The target was acylphosphatase.

Target sequence: MLPRALVFLIATNVVKLNHCTAAIGAAMVNKAVDFEVFGKVQGVFFRKFTKEQADKLGVRGWCMNTAHGTVQGQLQGSEDNIQAMMNWLKSKGSPASEIERAEFRNQQSILELTFNDFTIRRE

Starting minibinder sequence: SEEEREHRRILRQERVVMRQLERELEQLEREHRRGPKDAADAERQERAKDATMEAMAAQIAVLKAVPEPEARRLLRRLERLMRILDALQ

Predicted structure:
């Protein structure tokens, strides 16, 4: 028969392990999403403010101007940080921008982040 | 009127600021094409782009507050400069 003190110690360690496992699992769950923002979003520093916001939130990826007058890119990060970034892209943007809408595609879970920062692409 | 004289004074100052912004932007474009010499120069170029962006934003507010045709012309010119600076990001 295991003594009560040992049973308590085992239960306490299982609870600690479960908390650690949940935290590790959440930290390893990453999302990726493609985006395109429509409106007055070129020539108004939208990409610079997008990078600044992404850096602040810890979101990785890239953005670029398109030939059609939009800004497109990719986001990678935690679900919460991605959601915060998506909300910013939909409704705030740079001070001089006028966002008509934002489209998000190809939302998926990813095992590894493939970008190490957020960059502005010129092409 | 006195208000009209004040608007003309403001526009005279804004013409001077616009020329300064154009010169600074031309310098930034040249530096962008050449690339930075080292890490310190890259940081200096980024600070200069940021300062120029802030100055352009301040001029938008001033020009929007002046109800004169020249203020609208200056604002359109400023918007063209903003597109150029934005392209250097």
């Amino acid at each position: 028969m295991l003594p009560r003190a040992l049973v308590f110690l085992i239960a306490t360690n299982v609870v600690k392990l479960n908390h650690c496992t949940a935290a590790i699992g959440a930290a390893m769950v990453n999302k990726a999403v493609d985006f395109e923002v429509f409106g007055k979003v070129q020539g108004v520093f939208f990409r610079k403010f997008t990078k600044e916001q992404a850096d602040k939130l810890g979101v990785r990826g890239w953005c670029m101007n398109t030939a059609h007058g939009t800004v497109q890119g990719q986001l990678q990060g935690s679900e919460d940080n991605i959601q915060a970034m998506m909300n910013w892209l939909k409704s705030k943007g740079s001070p001089a921008s006028e966002i008509e809408r934002a489209e998000f595609r190809n939302q998926q879970s990813i095992l590894e982040l493939t970008f190490n920062d957020f960059t502005i692409r010129r092409e | 009127s006195e208000e009209e004289r004040e608007h003309r004074r403001i526009l005279r100052q804004e013409r001077v600021v616009m020329r300064q912004l154009e010169r600074e932007l031309e310098q930034l474009e040249r530096e962008h094409r050449r690339g930075p010499k080292d890490a310190a120069d890259a940081e200096r170029q980024e600070r200069a782009k940021d300062a120029t962006m802030e100055a352009m934003a301040a001029q938008i507010a001033v020009l929007k507050a002046v109800p004169e045709p020249e203020a609208r012309r200056l604002l359109r010119r400023l918007e063209r400069l903003m597109r150029i600076l934005d392209a250097l990001q």

All structures and outcomes here were computed, and none was confirmed by experiment.

The first step combined p.Met53Asp and p.Gln89Glu. Met53, on the binder's second helix, had rested against target Phe45, Lys48 and Phe49, while the binder's terminal Gln89 had touched Lys48. With both substitutions present, the predicted hold on the target loosened sharply. No reliable bound arrangement emerged, and the starting design was kept. A carboxylate was probably costly beside two aromatic rings, although the two effects were not separated.

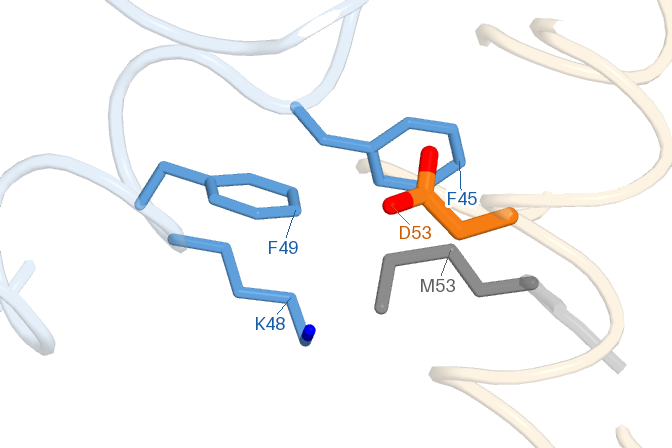
Binder p.Met53Asp is shown with target Phe45, Lys48 and Phe49, with the old side chain gray, the new one orange and target residues blue. The close-ups each come from a single predicted structure, whose polar contacts are dashed; the text counts only contacts that most of the models share.

Next came p.Asp50Pro and p.Leu85His. Binder Asp50, in the second helix, had formed a salt bridge with target Lys48, and binder Leu85, in the third, had leaned on target Phe45. Through these substitutions the modelled affinity fell, and neither was retained. The binder sat differently, and neither new residue kept a stable contact. Proline may have disturbed the helix as well as removing a charge pair, and histidine was probably a poorer nonpolar partner than leucine.

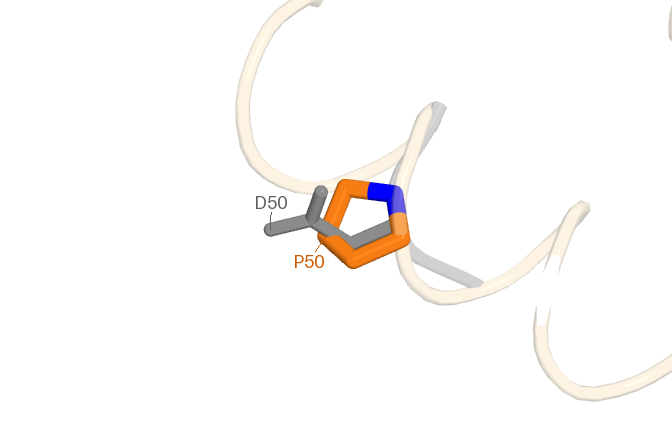
Binder p.Asp50Pro is shown with the old binder laid onto the new pose.

The substitutions p.Met53His and p.Met82Trp replaced two binder methionines that met target Phe45 from the second and third helices. The binder carrying them was predicted to perform far below the best design so far. It could not be placed on the target with confidence. A polar ring at one position and a bulky ring at the other may have fitted less well than flexible methionines, but neither could be blamed alone.

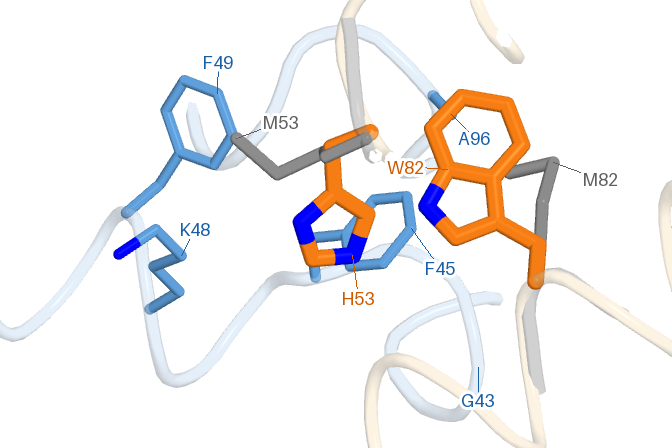
Binder p.Met82Trp and p.Met53His are laid onto the earlier design's pose, near target Gly43, Phe45, Lys48, Phe49 and Ala96.

A single substitution, p.Asp86Tyr, followed in the third helix. Binder Asp86 had hydrogen-bonded to the backbone of target Gly43 and Phe45, and had engaged target Arg47 through a salt bridge and a backbone hydrogen bond. Next to the best design so far, this variant was expected to bind far worse. Its position on the target was uncertain. The likely reason was that a compact carboxylate suited this loop's backbone and nearby positive charge in a way that a large, neutral phenol could not.

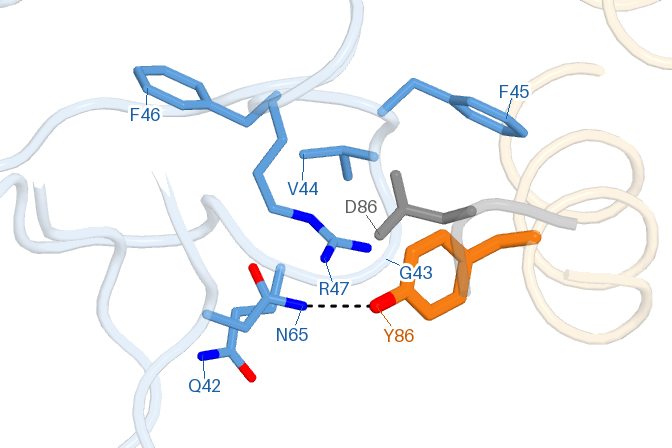
Binder p.Asp86Tyr appears with the target stretch from Gln42 to Arg47 and with Asn65.

The binder was then changed by p.Arg83Glu and p.Asp86Thr, at third-helix positions that had both touched target Gly43. What followed for predicted binding was severe impairment. No dependable complex was obtained. Threonine, though small and polar, lacked the charge to pair with target Arg47, and the charge reversal at binder position 83 may have added to the loss.

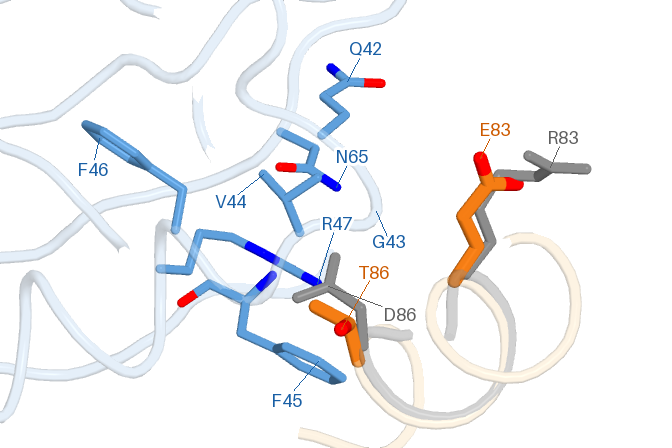
Binder p.Asp86Thr and p.Arg83Glu are laid onto the earlier design's pose, with target residues including Gly43, Phe45 and Arg47.

Another step paired p.Met82Val with p.Asp86Leu, replacing a methionine beside target Phe45 and the aspartate that bonded to the target loop. With this pair in place, the computed hold weakened greatly. The variant had no trustworthy placement, and the starting design remained the best so far. Leucine resembled aspartate in shape but offered no side-chain hydrogen bonds, which could explain the result, although the shorter valine may also have contributed.

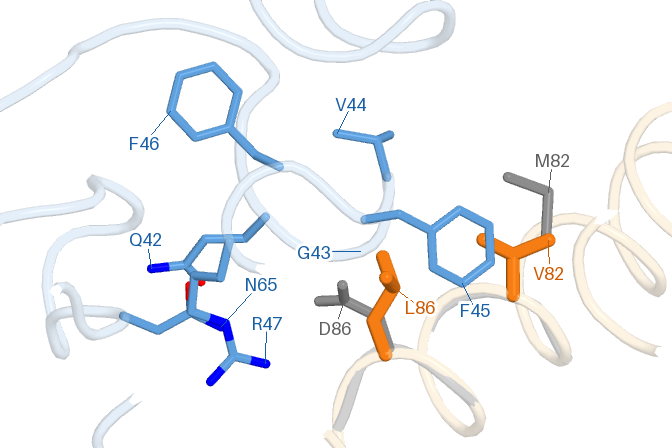
Binder p.Asp86Leu and p.Met82Val are laid onto the earlier design's pose, with target residues including Gly43, Val44, Phe45 and Arg47.

At the binder's C terminus, p.Gln89Ile replaced a glutamine that had touched only target Lys48. Through this substitution the predicted affinity rose greatly, and Ile89 was carried forward. It lay against target Phe45 as well as Lys48, and made a backbone hydrogen bond to target Arg122. A nonpolar side chain probably covered the phenyl ring and the hydrocarbon stem of the lysine better than an amide had.

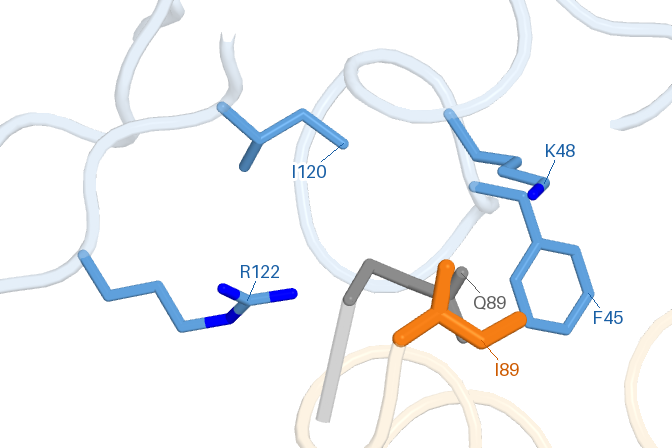
Binder p.Gln89Ile is drawn with target Phe45, Lys48, Ile120 and Arg122.

On that background, p.Met53Gly removed the side chain that had reached target Phe45, Lys48 and Phe49. The binder carrying it fell far short of the best design so far in modelled binding. Gly53 only grazed Phe45, and new packing between binder Asp50 and target Lys48 did not make up the difference. The loss probably came from leaving the aromatic patch poorly covered.

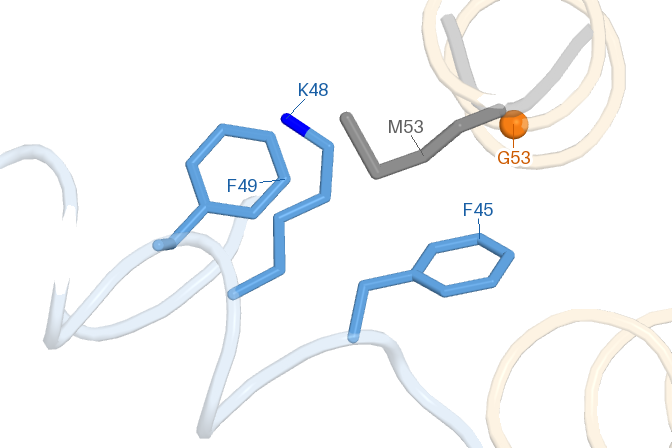
Binder p.Met53Gly appears beside target Phe45, Lys48 and Phe49.

The next step joined p.Met53Trp to p.Glu79Trp. Binder Met53 had covered the aromatic patch, while Glu79, on the binder's third helix, had formed a salt bridge with target Lys40. Compared with the best design so far, the variant was predicted to bind much more weakly. Its contacts could not be assigned reliably. Crowding at position 53 and loss of the charge pair were both plausible causes.

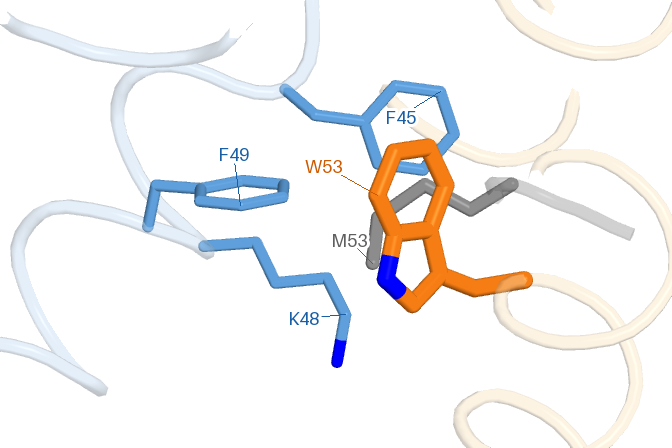
Binder p.Met53Trp is shown with target Phe45, Lys48 and Phe49.

The binder was next altered by p.Met53Glu alone, again where methionine had met target Phe45, Lys48 and Phe49. The computed consequence was a large loss of binding. Glu53 still touched all three residues and even added a salt bridge to Lys48. That pairing apparently did not repay the cost of taking a carboxylate out of water and setting it against aromatic rings.

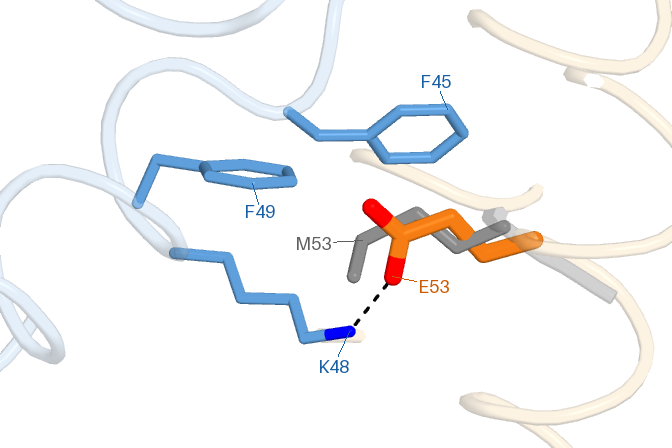
Binder p.Met53Glu is drawn beside target Phe45, Lys48 and Phe49.

Then came p.Met53Arg and p.Met82Arg. Binder Met53 had lain across the aromatic patch, and binder Met82 had contacted target Val44 and Phe45. With both arginines present, the expected grip on the target slackened greatly. No convincing bound structure resulted, so the Ile89 design stayed the best so far. Positive charges probably suited this nonpolar surface poorly, especially near target Lys48.

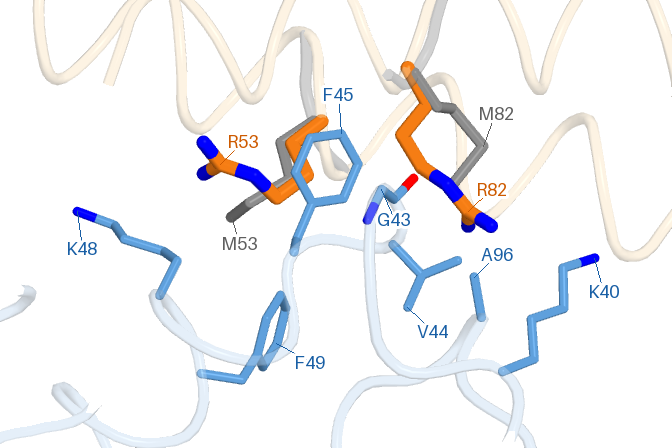
Binder p.Met53Arg and p.Met82Arg are laid onto the earlier design's pose, with target residues including Lys40, Val44, Phe45, Lys48 and Phe49.

The following step introduced p.Glu54Tyr and p.Ile89Phe. Binder Glu54, on the second helix, had made no lasting target contact, whereas binder Ile89 had engaged target Phe45, Lys48 and Arg122. Through this pair the modelled affinity rose, and both substitutions were kept. Tyr54 settled against target Phe49 and hydrogen-bonded to target Glu52. Phe89 preserved the packing on Phe45 and Lys48, though without the backbone bond to Arg122. The new contacts suggested a benefit from tyrosine's ring and hydroxyl, but its share of the gain was not isolated.

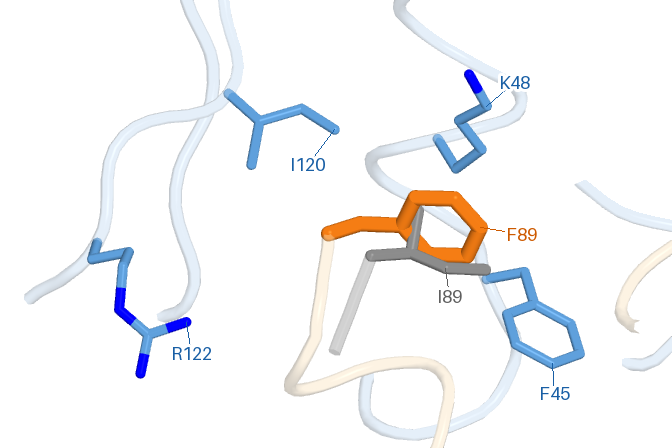
Binder p.Ile89Phe appears with target Phe45, Lys48, Ile120 and Arg122.

In this design, p.Met53Trp was tried by itself, replacing a methionine that still touched target Phe45, Lys48 and Phe49. The resulting binder was predicted to trail the best design so far by a wide margin. Trp53 reached the same residues, but binder Tyr54 lost its contacts with target Phe49 and Glu52, and binder Met56 lost its contact with target Phe45. The large indole seemed to fit only at its neighbours' expense.

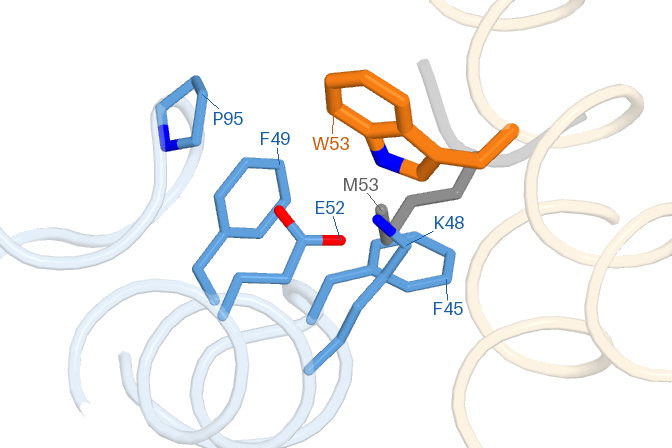
Binder p.Met53Trp is drawn with target Phe45, Lys48, Phe49, Glu52 and Pro95.

The substitutions p.Arg34Gln and p.Ala55Lys fell in the binder's first and second helices, where neither original residue had consistently touched the target. Next to the best design so far, the variant was expected to bind about equally well, and it was not adopted. Neither new side chain engaged the target, which probably explained the tolerance. A backbone hydrogen bond between binder Ala87 and target Arg122 disappeared without evident cost.

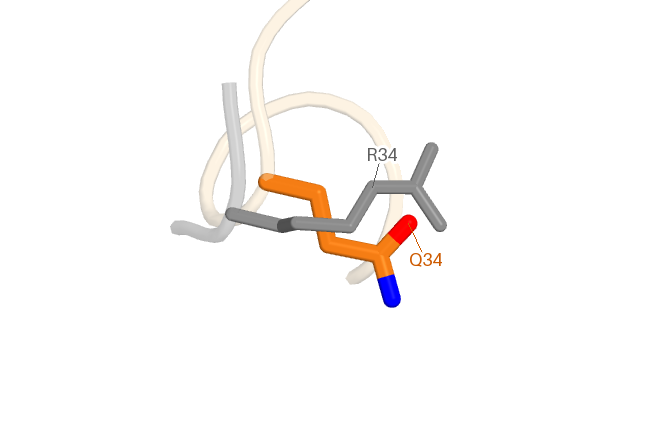
Binder p.Arg34Gln is shown with no target residue close enough to draw.

The binder was then changed by p.Ile60His in the second helix and p.Leu88Met in the third. Ile60 had only brushed target Ala96, and Leu88 had lacked a stable target contact. What followed was an improvement in predicted binding, and both were carried forward. His60 rested more fully on Ala96, while Met88 made a backbone hydrogen bond to target Arg122. Either could have helped, the methionine perhaps indirectly by adjusting the end of the helix.

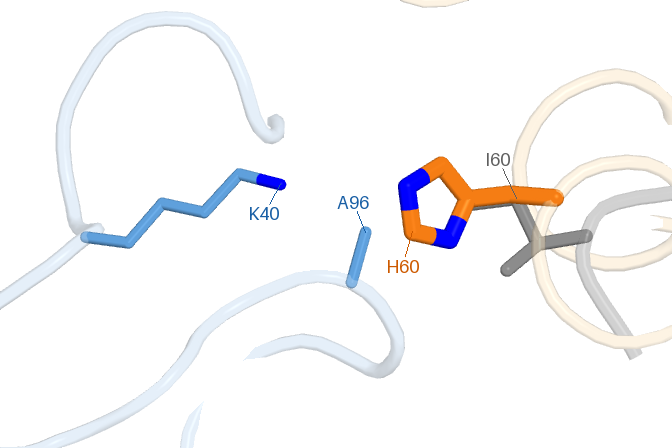
Binder p.Ile60His appears beside target Lys40 and Ala96.

A further step combined p.Tyr54Arg and p.Met82Ile. Binder Tyr54 had engaged target Phe49 and Glu52, and binder Met82 had lain against target Val44 and Phe45. With these substitutions present, the predicted hold loosened, and they were set aside. Arg54 formed a salt bridge with Glu52 but no longer covered Phe49, while Ile82 kept the methionine's partners. Elsewhere, binder Asp86 lost its hydrogen bonds to target Gly43 and Arg47, and binder Met88 lost its bond to target Arg122. Reduced aromatic packing, a shift of the third helix around the branched isoleucine, or both may have been responsible.

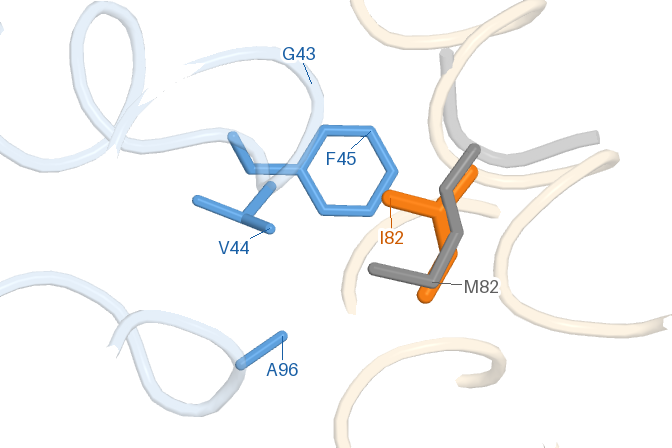
Binder p.Met82Ile is shown with target Gly43, Val44, Phe45 and Ala96.

The best design overall differed from the start by p.Glu54Tyr, p.Ile60His, p.Leu88Met and p.Gln89Phe. It was predicted to bind far better than the start, with a confidently modelled interface.

Final sequence: SEEEREHRRILRQERVVMRQLERELEQLEREHRRGPKDAADAERQERAKDATMYAMAAQHAVLKAVPEPEARRLLRRLERLMRILDAMF

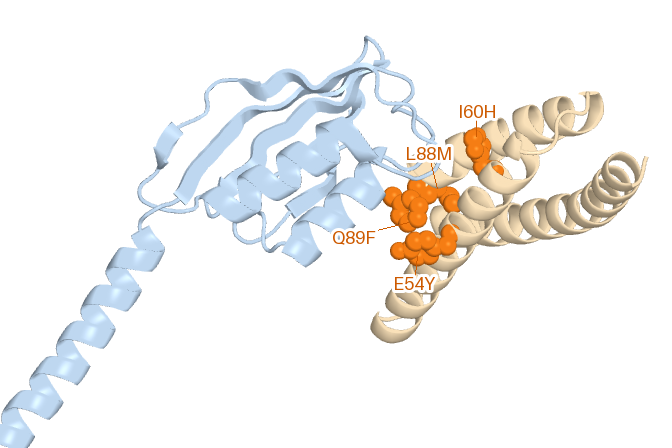
The whole final complex is shown with the target pale blue, the binder pale orange and the side chains that differ from the start as orange spheres.

The predictions favored nonpolar cover for target Phe45 and Phe49, next to a small acidic anchor. Binder Asp86 supplied that anchor against the target backbone at Gly43 and Phe45 and the charge of Arg47, and every variant lacking it fared far worse. Binder position 53 favored flexible, uncharged methionine, since glycine, glutamate and tryptophan each caused a large predicted loss alone. Binder Met56, Met82 and Leu85 also surrounded Phe45, though none was tested singly, and a hydrophobic residue at binder position 89 gave the clearest individual gain.

Around this core, the favored design placed binder Tyr54 against target Phe49 and Glu52, binder His60 against target Ala96, and its C-terminal backbone against target Arg122. Binder Asp50, Lys64 and Glu79 paired with target Lys48, Glu98 and Lys40, respectively. The predictions argued against charge, cavities or excess bulk over the aromatic patch, against replacing Asp86 and, less certainly, against proline within the second helix. They also gave no support to trading nonpolar cover for an extra salt bridge.